# Mutating an antibody Fv against a DUF4258 protein

The site on this DUF4258 domain-containing protein from Methanobrevibacter poses a mixed chemical problem. Its helices and loops place a tryptophan and aliphatic side chains among acidic and basic ones, so a binder must cover nonpolar surface while leaving nearby charges paired or solvated.

Target: MIFVRDYNIDEAREILKSQDPDNLKIIPHVEERWLERDFKINYTVDCLINKIPLSISKTYYNRFKLIYPHETKPTMDLYVIIEISDDENVSVITVYPEEKKRREHERKRR

Starting Fv: VH: QITLKESGPTLVKPTQTLTLTCTFSGFSLSTSLYGASWIRQPPGKALEWLALILSAGVKRNNPSLKSRLTVTKDTSKNQVVLTMTNMDPVDTATYYCARYSLIRGSDYWGQGTLVTVSS VL: DIQMTQSPSSLSTSVGDRVTITCRASQGIDDDLAWYQQKPGKAPKLLIYEASKLASGVASRFSGSGSGTDFTFTISSLQPEDVATYFCQQNYKTPFTFGQGTKLEIK

The predicted pose of the binder on its target:
């Protein structure tokens, strides 16, 4: 049986801050969406490494949802789903815009 | 130090298939947020973007060349390969490969190779 | 496809002069524009990315500005080694098209 690290939110934030922007992993789905102009990779990478998210939550084993302001649309947020491997490599699983009111609804549910 | 080198034939006859290989040194093609692009330049003319292949494997070809282009990569050899079918004298150009950064675009270029298409 | 139109197509000016080259996209491309320098017989060299960001190792006399459809490349004080052809390229949507180039010469 192989044990794996299950990082908490504080550990995830420190891992993100230490990442080289050029070493963030992306999957084919995210590459396709970048080519289709569905999100801005430069802004997304800058958010993950250099900005404090509006919200960060752990959604599954080593999987985190981060919420940032949208770069250009003041009524929108940017949602980023990441996964952190045992070796502290960060993979971007999906990136999508979402209405600010969704974040307000989720906060009230707590 | 990152270097790229194009290799392949310098003279091709009309209707033949051109195969060019780009070999990367000092950089791994498996690196995320990167890929490789192919660009050509006919003598004295503007640059023309041909193809892109990204590290996770997503590809795009210039639609003006339709199905004539195939781009592949072999990460174990650190190489990208461009295949262009049905060559014509108008395809005479210097062919470049470049590293493609999703952040910066084509940030390092090979020296280029002149391919002449003639009988 | 997005058309990129540069102006002027050629320019002759003196060492020390300010040089301005423009690039216009046929549709909005946000700030996804790069500028390249190509000297005779050489591959292009990236100077500016994201319309205004200097690539690593590039002299500070080079700069870029603009967003949307209208972009400007500037050399603040022309040096003899800046004789080259300059190209813009959009990185917004494939095919990632280039401008036709601007040949810069010294009087």
């Amino acid at each position: 049986m192989i044990f794996v690290r299950d990082y908490n939110i504080d550990e995830a934030r420190e891992i993100l801050k230490s990442q080289d922007p050029d070493n963030l992993k992306i999957i084919p789905h995210v590459e396709e969406r970048w080519l289709e102009r569905d999100f801005k990779i430069n802004y997304t990478v800058d958010c993950l490494i250099n900005k404090i998210p509006l919200s960060i939550s752990k959604t599954y084993y080593n999987r985190f949802k981060l919420i940032y302001p949208h770069e250009t649309k003041p009524t929108m947020d940017l949602y980023v789903i990441i996964e952190i491997s045992d070796d502290e490599n960060v993979s971007v699983i999906t990136v999508y815009p979402e209405e600010k009111k969704r974040r307000e609804h989720e906060r009230k549910r707590r | 130090q990152i270097t790229l080198k194009e290799s392949g034939p310098t003279l091709v006859k009309p209707t033949q298939t051109l195969t060019l290989t780009c070999t990367f040194s000092g950089f791994s093609l498996s690196t995320s947020l990167y890929g490789a692009s192919w660009i050509r330049q006919p003598p004295g003319k503007a640059l023309e973007w041909l193809a892109l292949i990204l590290s996770a494997g997503v590809k795009r070809n210039n639609p003006s060349l339709k199905s004539r282009l195939t781009v592949t990569k072999d990460t174990s050899k650190n190489q990208v390969v461009l295949t262009m079918t049905n060559m014509d004298p108008v395809d005479t150009a210097t062919y470049y490969c470049a590293r493609y950064s999703l952040i910066r675009g084509s940030d390092y270029w090979g020296q280029g190779t002149l391919v002449t298409v003639s009988s | 496809d997005i058309q990129m139109t540069q102006s002027p197509s050629s320019l002759s000016t003196s060492v020390g002069d300010r040089v301005t080259i423009t690039c216009r996209a046929s549709q909005g491309i946000d700030d996804d524009l790069a500028w390249y320098q190509q000297k005779p017989g050489k591959a292009p060299k990236l100077l500016i990315y994201e319309a205004s960001k200097l690539a690593s190792g590039v002299a500070s006399r080079f700069s870029g500005s603009g967003s949307g459809t209208d972009f400007t490349f500037t050399i603040s004080s022309l040096q003899p080694e800046d004789v080259a052809t300059y190209f813009c390229q959009q990185n917004y949507k494939t095919p990632f098209t280039f401008g036709q180039g601007t040949k810069l010469e010294i009087k």

Antibody residues are marked HC (heavy chain) or LC (light chain), and unmarked residues belong to the target. Numbering is sequential along each chain. All structures and outcomes here are predictions, with no experimental measurements behind them. Each mutant is built on and compared with the running best, initially the starting Fv.

## HC Ser32Ile and HC Arg60Lys

The modelled interface deteriorates sharply. In CDR-H1, HC Ser32 hydrogen-bonds to the backbone of Leu24 and Ile26, whereas isoleucine, lacking a hydroxyl, only rests against Leu24. In CDR-H2, HC Lys60 keeps the salt bridge to Glu32 but loses Glu36. HC Tyr34 also parts from Asp22. Either mutation could be responsible.

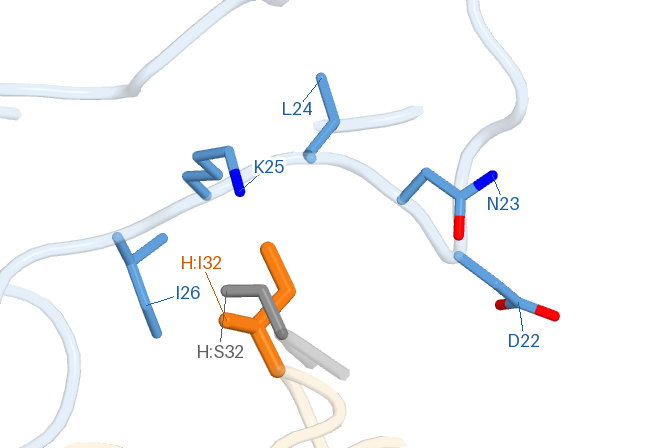
HC Ser32Ile near target Asp22 through Ile26, with the old side chain gray, the new one orange and target residues blue. Only one of the repeated predictions is pictured each time, with dashes for its possible hydrogen bonds; the description keeps to bonds found in a majority of the models.

## HC Leu54Asn

This mutation is predicted to be strongly deleterious. HC Leu54, in CDR-H2, lies against the helical residues Glu31, Trp34 and Leu35, and with asparagine the Fv cannot be placed reliably. The side chains are similar in size, which suggests that nonpolar character matters here.

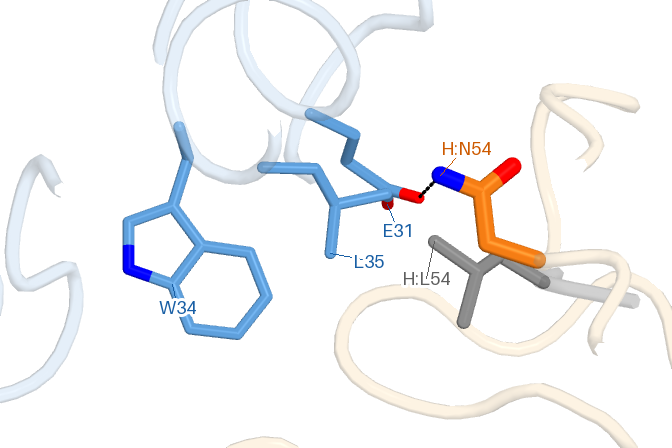
HC Leu54Asn beside target Glu31, Trp34 and Leu35.

## HC Leu54Tyr and LC Glu50Ser

The pair is expected to hurt badly. It replaces both the leucine on the helix and a CDR-L2 glutamate that hydrogen-bonds to Asn42, and no dependable binding geometry emerges. Tyrosine may be too bulky, although its effect is not isolated.

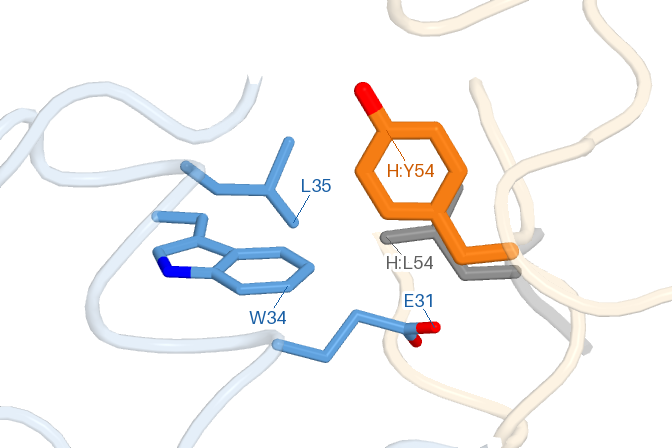
HC Leu54Tyr with target Glu31, Trp34 and Leu35.

## HC Leu52Ile and LC Tyr92Gln

These mutations are predicted to be neutral. HC Leu52 only grazes Leu35, so little is lost when isoleucine makes no lasting contact. In CDR-L3, LC Gln92 gives up tyrosine's packing against Arg37 but keeps the backbone hydrogen bond, which needs no aromatic ring.

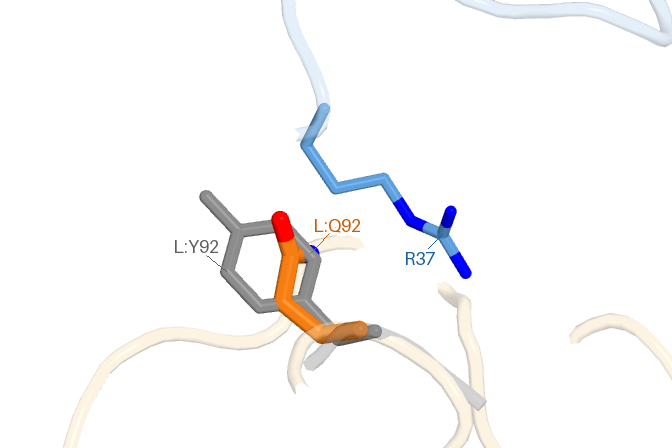
LC Tyr92Gln next to target Arg37.

## HC Ser32Gln and HC Tyr100Asp

Here the modelled interface deteriorates. HC Gln32 still bonds to the Ile26 backbone, but no longer to that of Leu24. In CDR-H3, HC Asp100 loses tyrosine's contact with Trp34. Trading an aromatic ring for a charge beside tryptophan is a plausible cost, though either mutation may contribute.

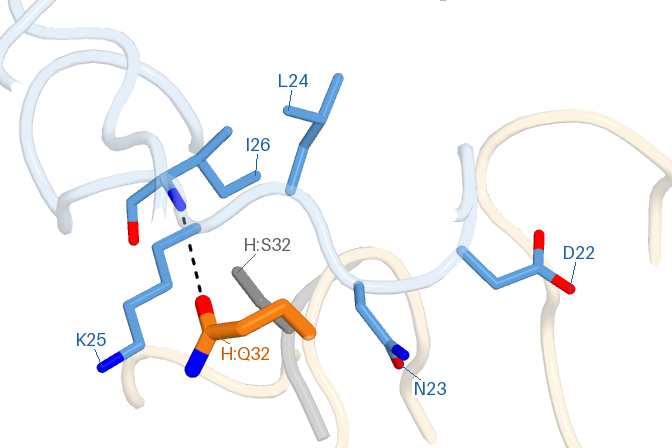
HC Ser32Gln alongside target Asp22 through Ile26.

## HC Leu52Val and LC Glu50Tyr

The prediction is essentially unchanged. HC Val52 drops a marginal contact with Leu35, while LC Tyr50 touches and hydrogen-bonds to Asn42 as glutamate does. That neutral amide apparently does not require a charged partner.

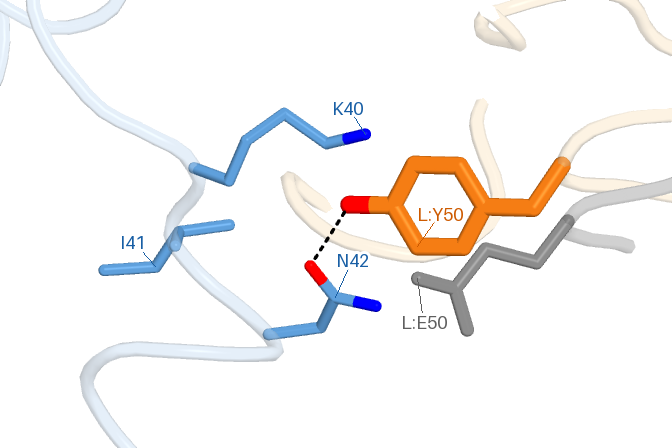
LC Glu50Tyr near target Lys40, Ile41 and Asn42.

## LC Asn91Asp

This mutation is expected neither to help nor to hurt. LC Asn91 brushes Arg37, and aspartate forms a backbone hydrogen bond to it. No salt bridge appears, which may be why the added charge earns nothing.

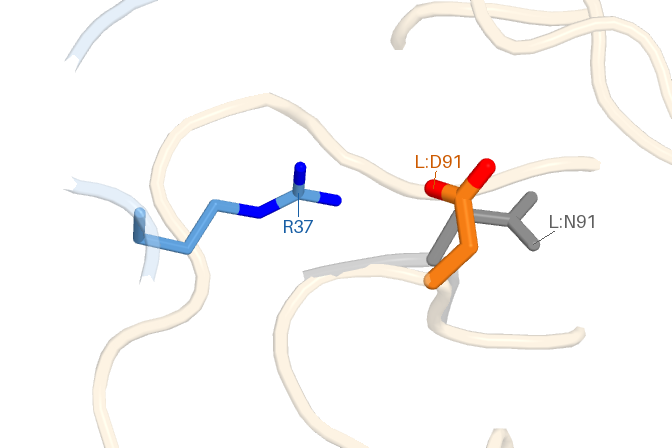
LC Asn91Asp beside target Arg37.

## HC Arg60Glu and LC Tyr92Phe

The modelled interface improves, and this mutant becomes the running best. HC Glu60 stays against Leu35 but gives up arginine's salt bridges to Glu32 and Glu36. LC Phe92 keeps only the backbone bond to Arg37. Nearby, HC Leu52 gains contact with Trp34, while HC Leu54 loses Leu35. These contacts do not readily explain the gain.

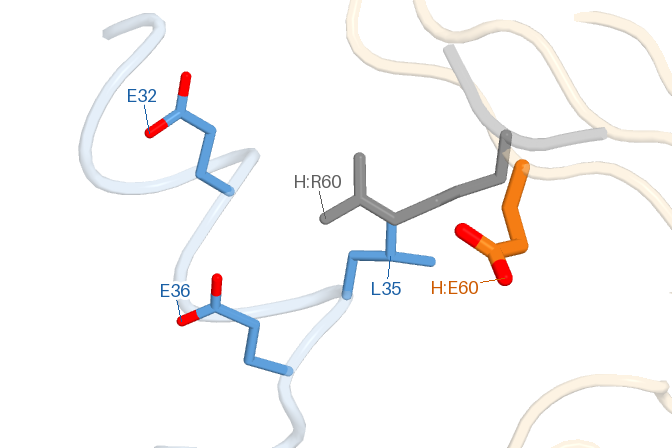
HC Arg60Glu with target Glu32, Leu35 and Glu36.

## HC Glu60Arg

The reversal is predicted to be deleterious. The salt bridges return, but HC Leu52 leaves Trp34 and HC Ile103 loses its backbone bond to Asn42. Because LC Phe92 stays in place, this mutant isolates a preference for glutamate over arginine. Perhaps arginine's pairing shifts the Fv at the expense of contacts elsewhere.

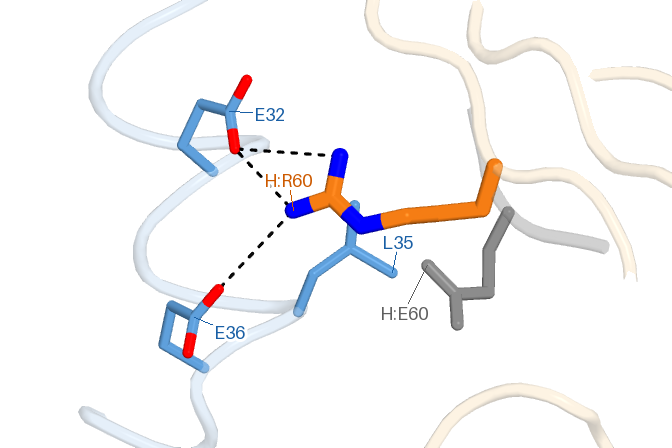
HC Glu60Arg with target Glu32, Leu35 and Glu36.

## HC Ala56Ile and LC Asn91Arg

Together these are expected to hurt. HC Ile56 adds packing against Glu31, but that residue loses its bond to the HC Ser55 backbone and its packing with HC Val58, possibly through crowding. LC Arg91 scarcely reaches Arg37, and LC Asp31 now lies near the like-charged Glu71. The cost cannot be assigned to either mutation alone.

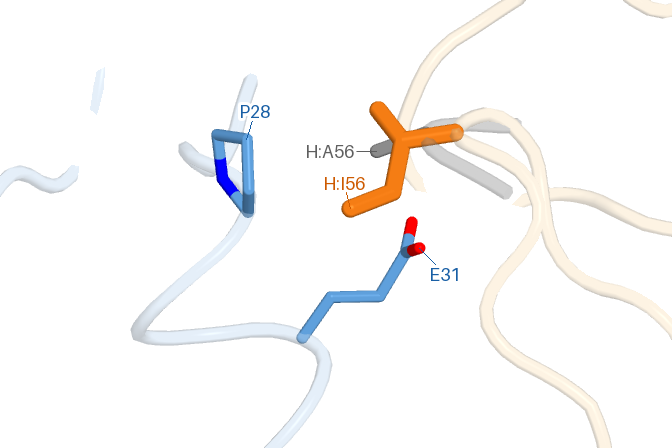
HC Ala56Ile near target Pro28 and Glu31.

## HC Leu54Arg and HC Leu102Trp

This mutant is predicted to be severely deleterious. Both leucines touch Trp34 in the running best, and their larger replacements leave the complex too uncertain to read new contacts. The result fits a need for compact nonpolar side chains here, without separating the mutations.

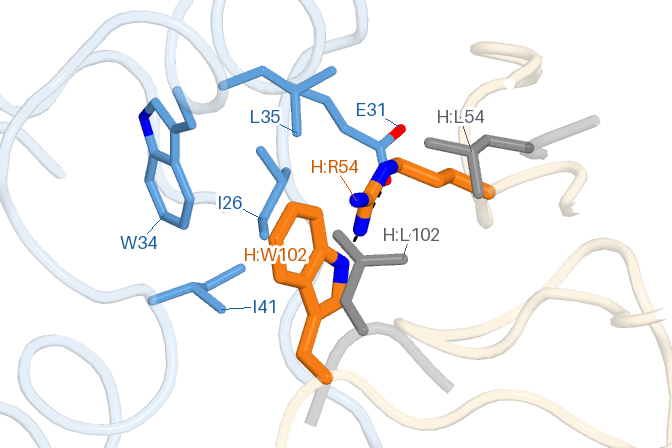
HC Leu54Arg and HC Leu102Trp among target Ile26, Glu31, Trp34, Leu35 and Ile41.

## HC Leu33Met

Methionine is predicted to be beneficial and is carried into the running best. HC Leu33, in CDR-H1, meets a hydrophobic patch formed by Leu24, Ile26 and Ile41, and methionine retains Ile26 and Ile41. With no new partner to explain the gain, one possibility is that the flexible, unbranched chain fits more comfortably.

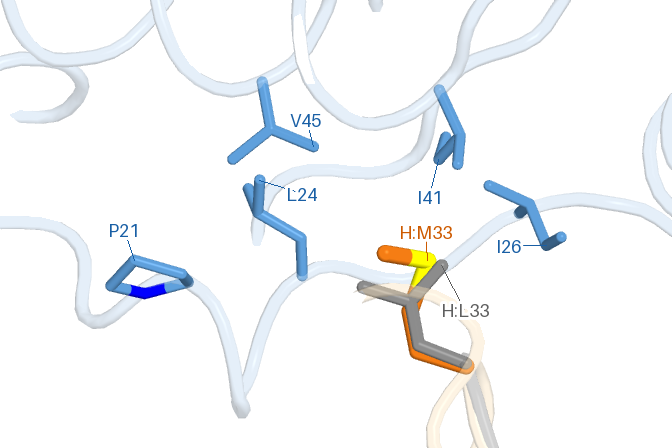
HC Leu33Met among target Pro21, Leu24, Ile26, Ile41 and Val45.

## HC Met33Leu and HC Leu102Met

With this pair, the modelled interface deteriorates. HC Leu33 keeps contact with Ile26 and Ile41, and HC Met102 reaches Ile26 as well as Trp34, so the contacts alone do not account for the decline. The preceding mutant points to the loss of HC Met33, leaving the effect of HC Met102 unresolved.

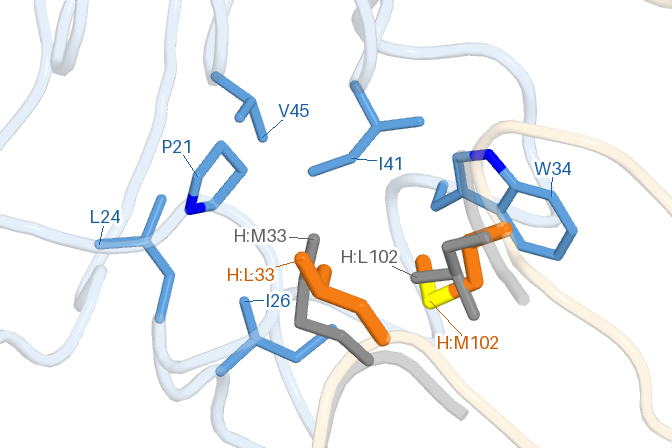
HC Met33Leu and HC Leu102Met with target Pro21, Leu24, Ile26, Trp34, Ile41 and Val45.

## HC Lys59Thr and LC Phe92Tyr

The expected effect is neutral. Lysine and threonine at HC 59 both merely skim Leu35, and LC Tyr92 preserves the backbone bond to Arg37. HC Val58 loses packing with Glu31 and Leu35 at no evident net cost.

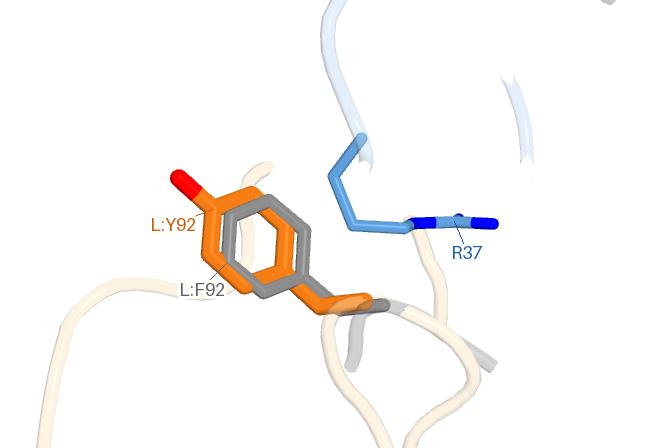
LC Phe92Tyr next to target Arg37.

## HC Tyr34Phe and HC Val58His

These mutations are expected to help, and both join the running best. HC Phe34 stays against Asp22 without tyrosine's hydrogen bond. Where HC Val58 touches Glu31, Glu32 and Leu35, histidine contacts Pro28 and Glu32 and hydrogen-bonds to Glu31. A polar ring may suit this acidic stretch of helix, but neither mutation is tested alone. The gain comes despite losing the HC Ser55 side-chain bond to Glu31 and the LC Asp32 salt bridge to Arg37.

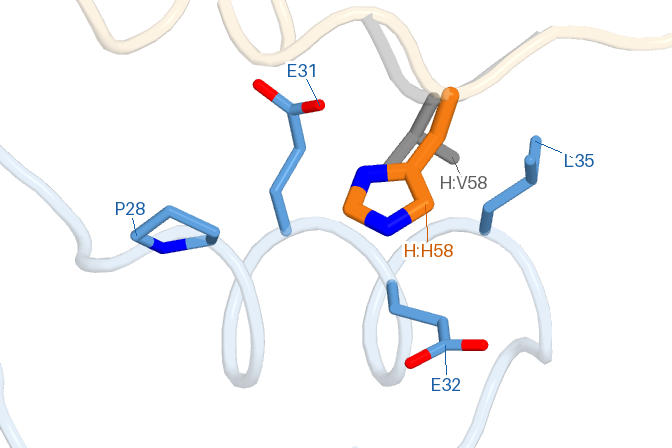
HC Val58His beside target Pro28, Glu31, Glu32 and Leu35.

## The final design

The best design overall carries HC Leu33Met, HC Tyr34Phe, HC Val58His, HC Arg60Glu and LC Tyr92Phe. Its interface is modelled with confidence and is predicted to be far better than that of the starting Fv.

Final Fv: VH: QITLKESGPTLVKPTQTLTLTCTFSGFSLSTSMFGASWIRQPPGKALEWLALILSAGHKENNPSLKSRLTVTKDTSKNQVVLTMTNMDPVDTATYYCARYSLIRGSDYWGQGTLVTVSS VL: DIQMTQSPSSLSTSVGDRVTITCRASQGIDDDLAWYQQKPGKAPKLLIYEASKLASGVASRFSGSGSGTDFTFTISSLQPEDVATYFCQQNFKTPFTFGQGTKLEIK

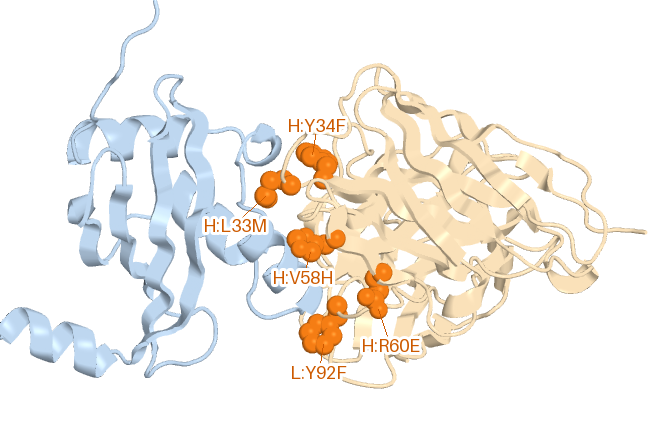
The final complex, with the target pale blue, the binder pale orange and side chains that differ from the start as orange spheres.

## What this target wants from a binder

The predictions favor a nonpolar core around Trp34, supplied by HC Leu54, HC Tyr100 and HC Leu102, with HC Leu52 alongside. The evidence is clearest for HC Leu54, since every mutant replacing it fares much worse. On the patch around Ile26 and Ile41, methionine is preferred to leucine at HC 33.

Around that core, the favored designs keep small residues that make hydrogen bonds: HC Ser32 to the Ile26 backbone, and HC Ser55 and HC Ala56 to Glu31. HC His58 and HC Phe34 are favored as a pair, and glutamate is preferred to arginine at HC 60. The light chain offers aspartates to Lys40, a hydrogen-bonding side chain at LC 50 to Asn42, and backbone bonds to Arg37, with several side chains tolerated at LC 92.

The predictions argue against polar or charged replacements in the Trp34 core and, less certainly, against extra bulk at HC 32 and HC 56. They also caution against choosing a residue for its salt bridges alone, since the modelled interface is better with HC Glu60 than with the arginine that forms them.